Designing a minibinder against a SnoaL-like protein

The target is a SnoaL-like domain-containing protein from Actinomycetota. Its site is a largely hydrophobic patch formed by helices, bordered by loops and charged side chains. All structures and binding outcomes here are computed, and none has been measured.

Target sequence: MGSDDVETVRSIYEAFARGDVDAVFAAMVDDIEWDESPGMPYGGVYHGREEIVSKVFGPILTDVDGFTAEPDEILPLGEDRVFAQGRHGGRGARGPVDARFVHLWTVRDGKVTRYQQLADTQRFREAVGR

The starting binder, 66 residues long: MSEEERRREEARRRLEFLIGFVRYFVRVLGEWIPLEAARARLERYARVSGQEEVLEAFFRELEAGR

Backbone model:
Amino acid sequence: MGSDDVETVRSIYEAFARGDVDAVFAAMVDDIEWDESPGMPYGGVYHGREEIVSKVFGPILTDVDGFTAEPDEILPLGEDRVFAQGRHGGRGARGPVDARFVHLWTVRDGKVTRYQQLADTQRFREAVGR
Amino acid sequence: MSEEERRREEARRRLEFLIGFVRYFVRVLGEWIPLEAARARLERYARVSGQEEVLEAFFRELEAGR
Repeated sequence: MGSDDVETVRSIYEAFARGDVDAVFAAMVDDIEWDESPGMPYGGVYHGREEIVSKVFGPILTDVDGFTAEPDEILPLGEDRVFAQGRHGGRGARGPVDARFVHLWTVRDGKVTRYQQLADTQRFREAVGR
Repeated sequence: MSEEERRREEARRRLEFLIGFVRYFVRVLGEWIPLEAARARLERYARVSGQEEVLEAFFRELEAGR
């Protein structure tokens, strides 16, 4: 079950990278909890796809030209969690993002129920200027 | 792989990525402002990757759904 959950999470990163927003959320429950680090410009806890797209994805795409989230490692963490670490790319108004991230995914019955993001918020804010 | 080939391949991926998100904003959320904000990037990515016809077809797709 752990390797299936890793592949589920890997598929989300791949879907995101190609802009397949429907595929991203098809891997998640409808009431997905999305926890962005408070230090990010988009910091907060959001529920469901409409809130995530409008409060997180939209603002990021406005702020960052060529935004990417590329995992270097995706590993099982206990029974129902997946750990991912990697790097954000792209350029903000003030310079390159080049910020590392950690994502913790909770997966139940083959669907993501919770996502928590930790990131180099100083680098991100410096790049975007806000 | 040459630097020019890398730039073209990166632009191809960026175009695909941004088209997907703009499509979602327009078709699912009814939000056209992201398209206005993204237009210059879409045009640049399409030009660098040689995909201007792909982008033109995408714009027609969005207008047809209006």

From its first helix, the binder lays F17, F21, Y24, F25 and L29 across a patch that includes target F16, V21, V53, F57 and L61. From its second, R41, R44 and Y45 meet the loop around target D65. This design is the initial running best.

What does G20L do in the binder's first helix? It comes out far behind in the prediction. Glycine only grazes target G19 and V21, and with leucine the binder cannot be placed reliably. There is probably too little room for a large side chain.

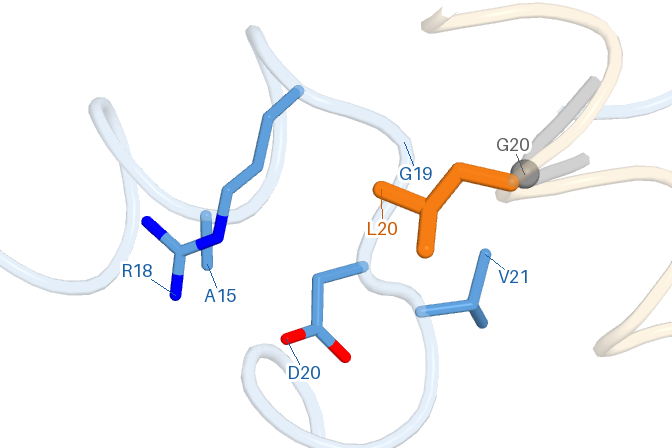
G20L overlaid on the earlier pose, with the old residue gray, the new one orange and target A15, R18, G19, D20 and V21 blue. In every panel, a dashed line is a polar contact in that particular model; the text goes by what most predictions agree on, which may be fewer bonds.

How does R41Q fare in the second helix? Predicted affinity is about unchanged. Arginine hydrogen-bonds to the backbone of target L61 and V64 and rests against D65. Glutamine keeps all but the V64 bond, which therefore seems dispensable. The running best retains arginine.

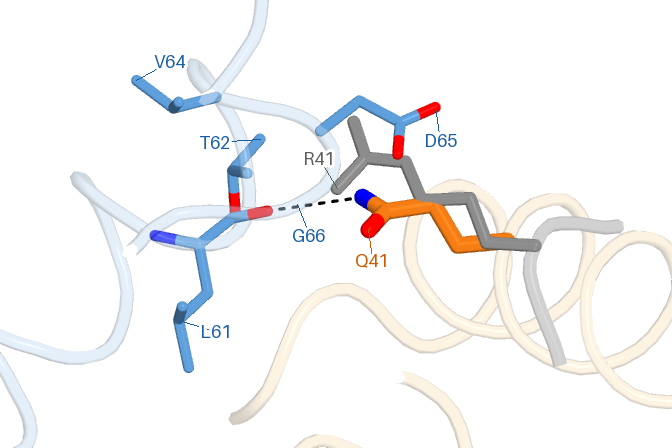
R41Q beside target L61, V64 and D65.

What follows from G20P? The modelled interaction gets much weaker. Glycine's light touch on target G19 and V21 gives way to an uncertain binding arrangement. Proline lacks a backbone amide hydrogen and may distort the helix that carries the binder's aromatic face.

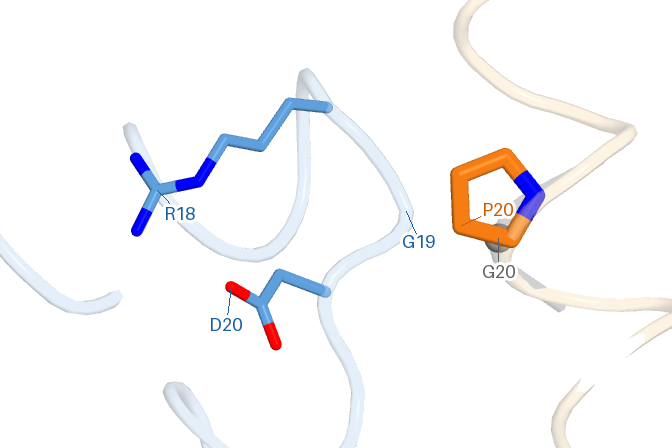
G20P near target R18, G19 and D20.

Where does Y45H leave the binder? This candidate underperforms badly in silico. From the second helix, tyrosine hydrogen-bonds to target D65 and the backbone of G66. Histidine keeps only the D65 bond, perhaps because it is too short to serve both partners.

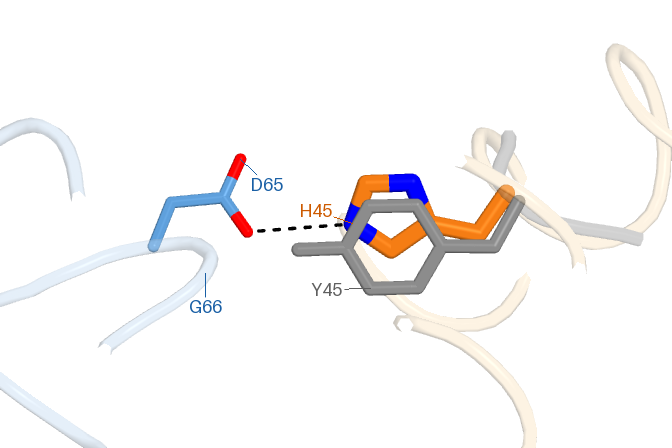
Y45H with target D65 and G66.

What is the effect of R41V? Predicted affinity decreases sharply. Arginine's bonds to the backbone of target L61 and V64 are beyond valine's chemistry, and no dependable pose emerges. A nonpolar, beta-branched residue may suit neither this polar edge nor the binder's helix.

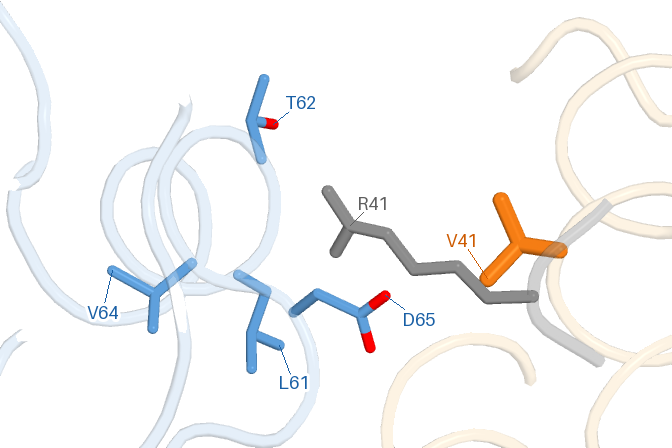
R41V overlaid on the earlier pose, by target L61, V64 and D65.

What happens with F21S in the first helix? It is predicted to weaken binding greatly. Phenylalanine nestles among target F16, G19, V21, F57 and L61, whereas serine leaves the binder's position unresolved. A small polar group presumably cannot fill this hydrophobic center.

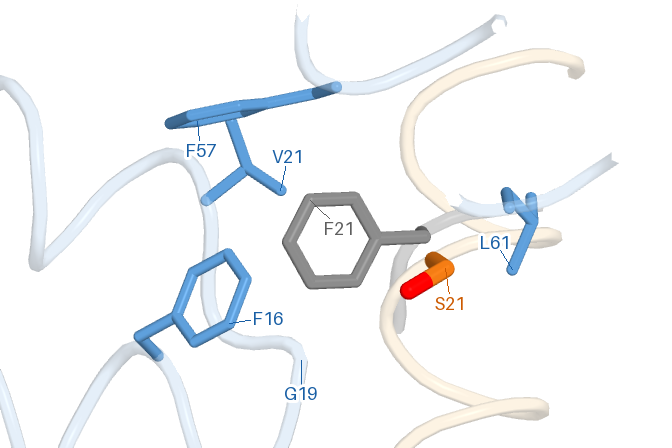
F21S among target F16, G19, V21, F57 and L61.

And F21Y? This substitution falls far behind in the prediction. Tyrosine touches the same target residues as phenylalanine, so the contacts do not explain the result. One possibility is the cost of burying a hydroxyl without a hydrogen-bond partner.

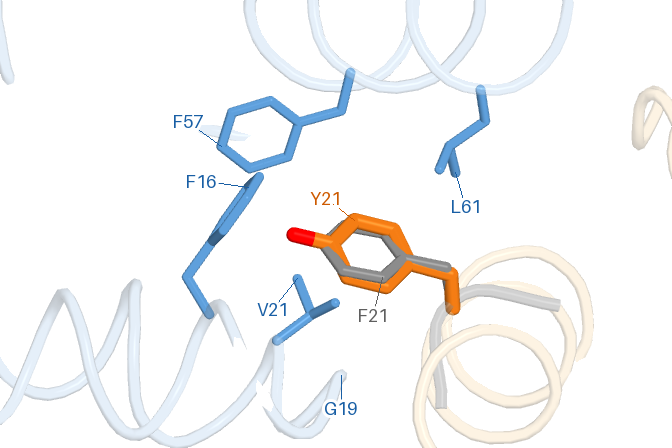
F21Y with target F16, V21, F57 and L61.

How does R41N compare with the running best? The two are about level in silico, and arginine stays. Asparagine loses the backbone bonds and only brushes target D65. Elsewhere, binder Y24 gains contact with target F25, and binder F25 with target F57 and L61, which may compensate.

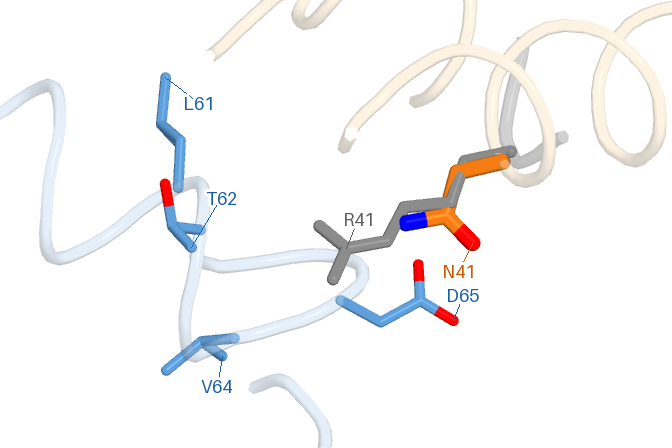
R41N near target L61, T62, V64 and D65.

What does F21A bring? The modelled interaction becomes far weaker. A methyl group replaces the ring that reached target F16, F57 and L61, and no convincing complex results. Alanine is nonpolar too, so size appears to matter along with hydrophobicity.

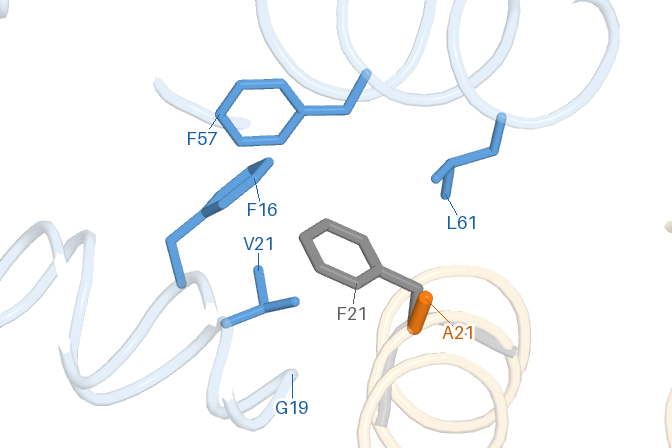
F21A overlaid on the earlier pose, among target F16, V21, F57 and L61.

How does the first helix respond to Y24L? Predicted affinity drops steeply. Leucine still meets target V21 and V53, as tyrosine does. Binder F25 gains contact with target F57, and binder V28 with target E50, but binder R27 now lies near target R49. Repulsion between those positive charges, or loss of the broad ring, may be responsible.

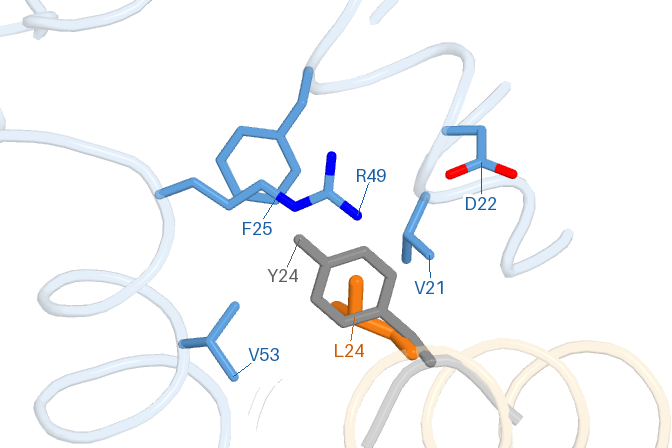
Y24L beside target V21, R49 and V53.

What about Y24W? Predicted binding holds about steady. Tryptophan preserves the contacts with target V21 and V53, reaches target F25 and hydrogen-bonds to D22. Another aromatic ring seems acceptable, but the extra contacts bring no clear benefit, and tyrosine is kept.

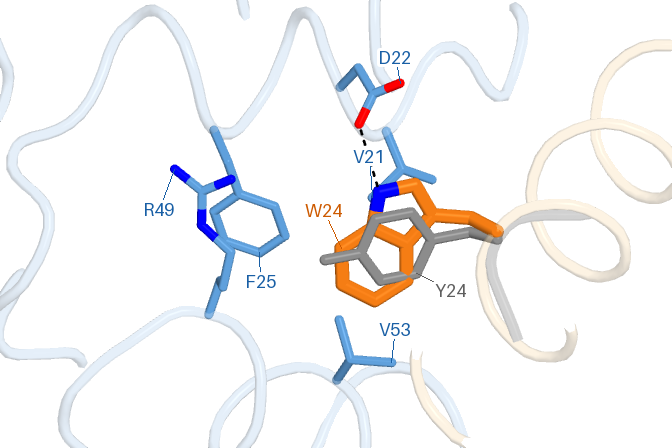
Y24W beside target V21, D22, F25 and V53.

What comes of F17D, also in the first helix? The candidate underperforms by a wide margin in silico. Phenylalanine covers target F16, A17 and L61, while aspartate yields no trustworthy pose. Holding a charge against this nonpolar surface is probably costly.

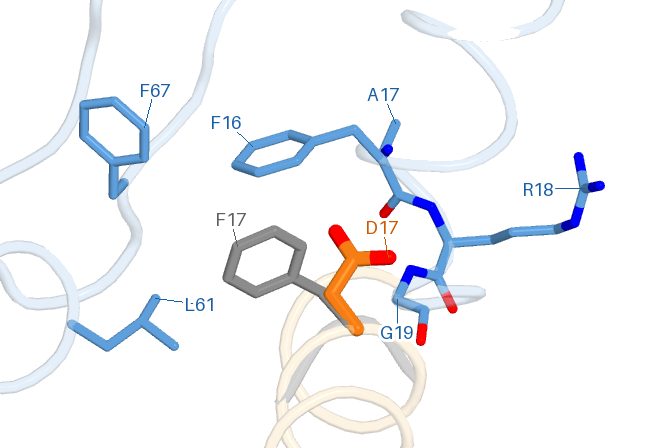
F17D overlaid on the earlier pose, near target F16, A17 and L61.

How does Y45N turn out? It is predicted to weaken binding severely. Tyrosine's bonds to target D65 and G66 vanish, and asparagine finds no lasting contact. Binder F17 and F21 also lose target L61, suggesting that the hold on the loop helps seat the first helix.

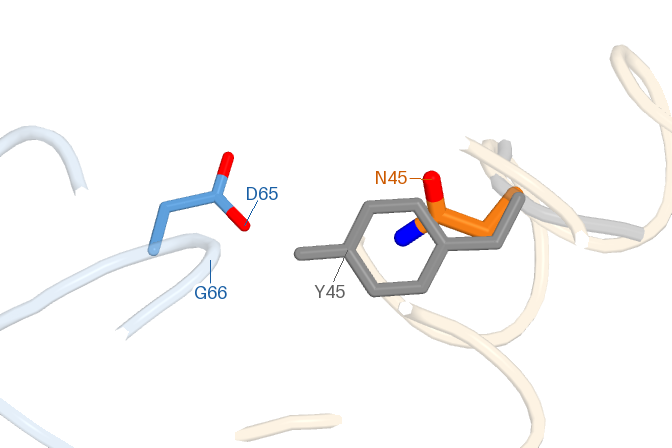
Y45N with target D65 and G66.

Where does R41F land? Far behind the running best in the prediction. The ring cannot replace arginine's bonds to the target backbone, and the binder's placement becomes uncertain. Since glutamine and asparagine are tolerated while valine and phenylalanine are not, polarity seems more important here than charge or length.

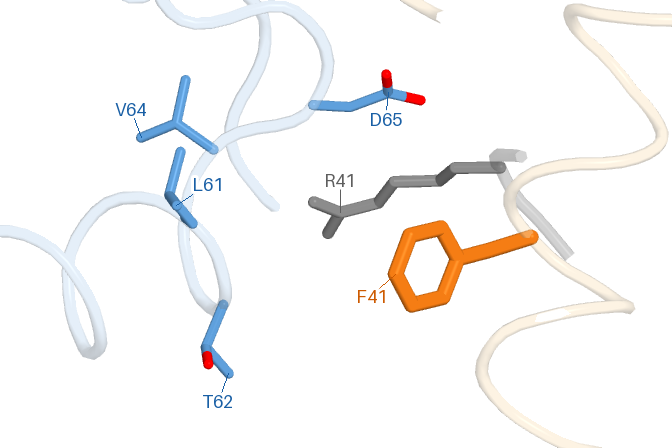
R41F overlaid on the earlier pose, by target L61, V64 and D65.

What does F17E change? Predicted affinity decreases greatly. The packing against target F16, A17 and L61 gives way to an ill-defined complex. Glutamate is longer than aspartate, but likely brings the same mismatch of charge and nonpolar surface.

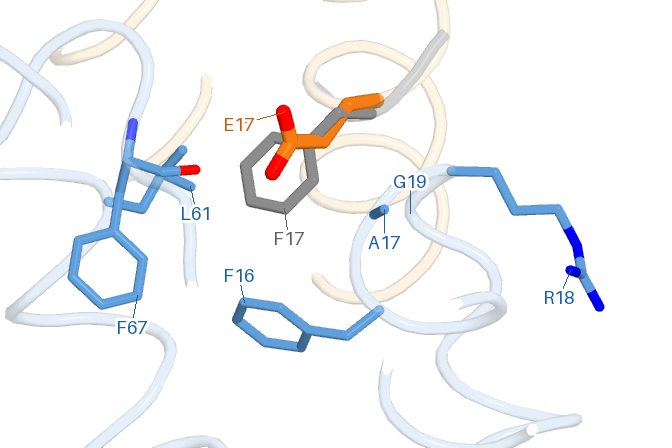
F17E near target F16, A17 and L61.

How does Y45K perform? The modelled interaction gets much weaker. Lysine forms a salt bridge with target D65 but drops the G66 backbone bond, and binder R41 loses its bond to target V64. Charge pairing apparently cannot replace tyrosine's fit to the loop.

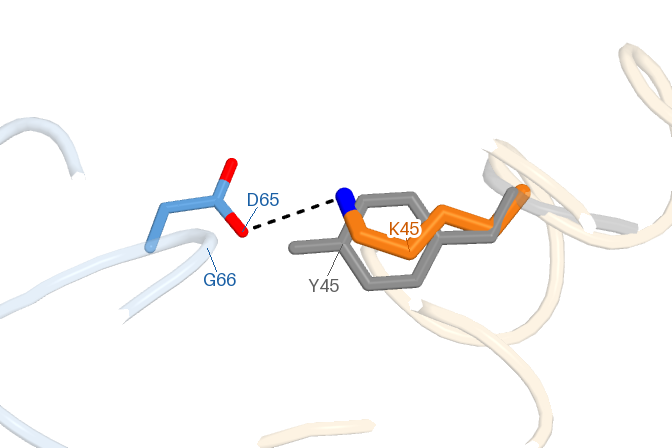
Y45K with target D65 and G66.

What results from L29I, late in the first helix? It comes out ahead in the prediction and becomes the running best. Leucine touches target E50 and V53, whereas isoleucine here keeps only V53, and binder Y24 gains contact with target F25. The different branching may let the helix settle more favorably, although that same Y24 contact also appears with R41N, which brings no gain.

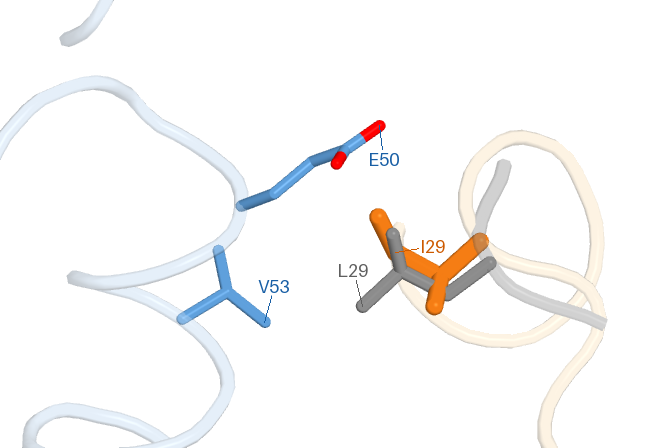
L29I beside target E50 and V53.

With I29 in place, what does P34L do at the start of the second helix? It is predicted to strengthen binding, and is carried forward. Proline scarcely reaches target T62, while leucine lies against target L61, and binder A37 now meets T62. Leucine probably extends the hydrophobic interface, and removing proline may also let the helix shift.

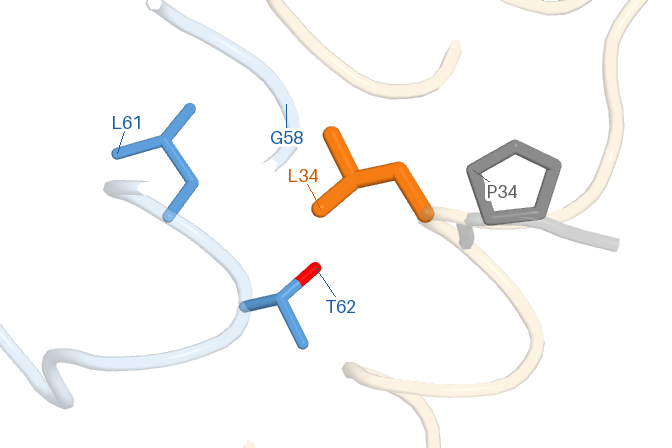
P34L near target G58, L61 and T62.

The best design overall combines L29I and P34L and far outperforms the start in silico. In its confidently modelled interface, binder I29 touches target E50 as well as V53, and binder R27 forms a salt bridge with target D22.

Final sequence: MSEEERRREEARRRLEFLIGFVRYFVRVIGEWILLEAARARLERYARVSGQEEVLEAFFRELEAGR

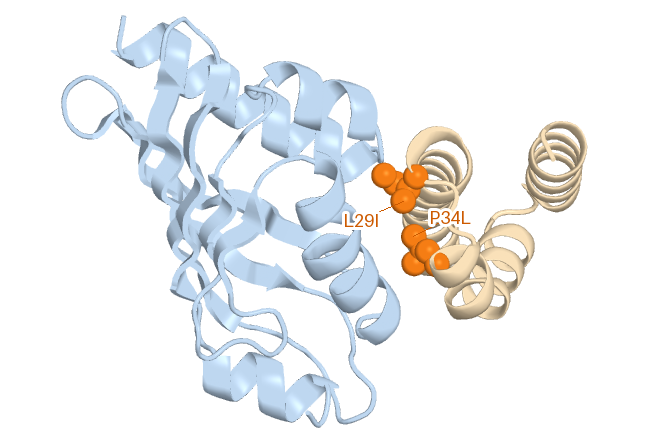
The final complex, with the target pale blue, the binder pale orange and the L29I and P34L side chains as orange spheres.

The predictions favor a binder that covers the target's hydrophobic patch with aromatic rings: phenylalanine at binder positions 17 and 21, and tyrosine or tryptophan at 24, with glycine at 20 where the chains pass closely. Isoleucine at 29 and leucine at 34 suit the margins near target V53 and L61. Against the loop at target D65 and G66, they favor tyrosine at binder position 45 and a polar residue at 41, whether arginine, glutamine or asparagine. On the binder, they argue against acids at 17, leucine or proline at 20, a small or hydroxyl-bearing side chain at 21, leucine at 24, nonpolar residues at 41, and replacements at 45 that give up the bond to the target's G66 backbone.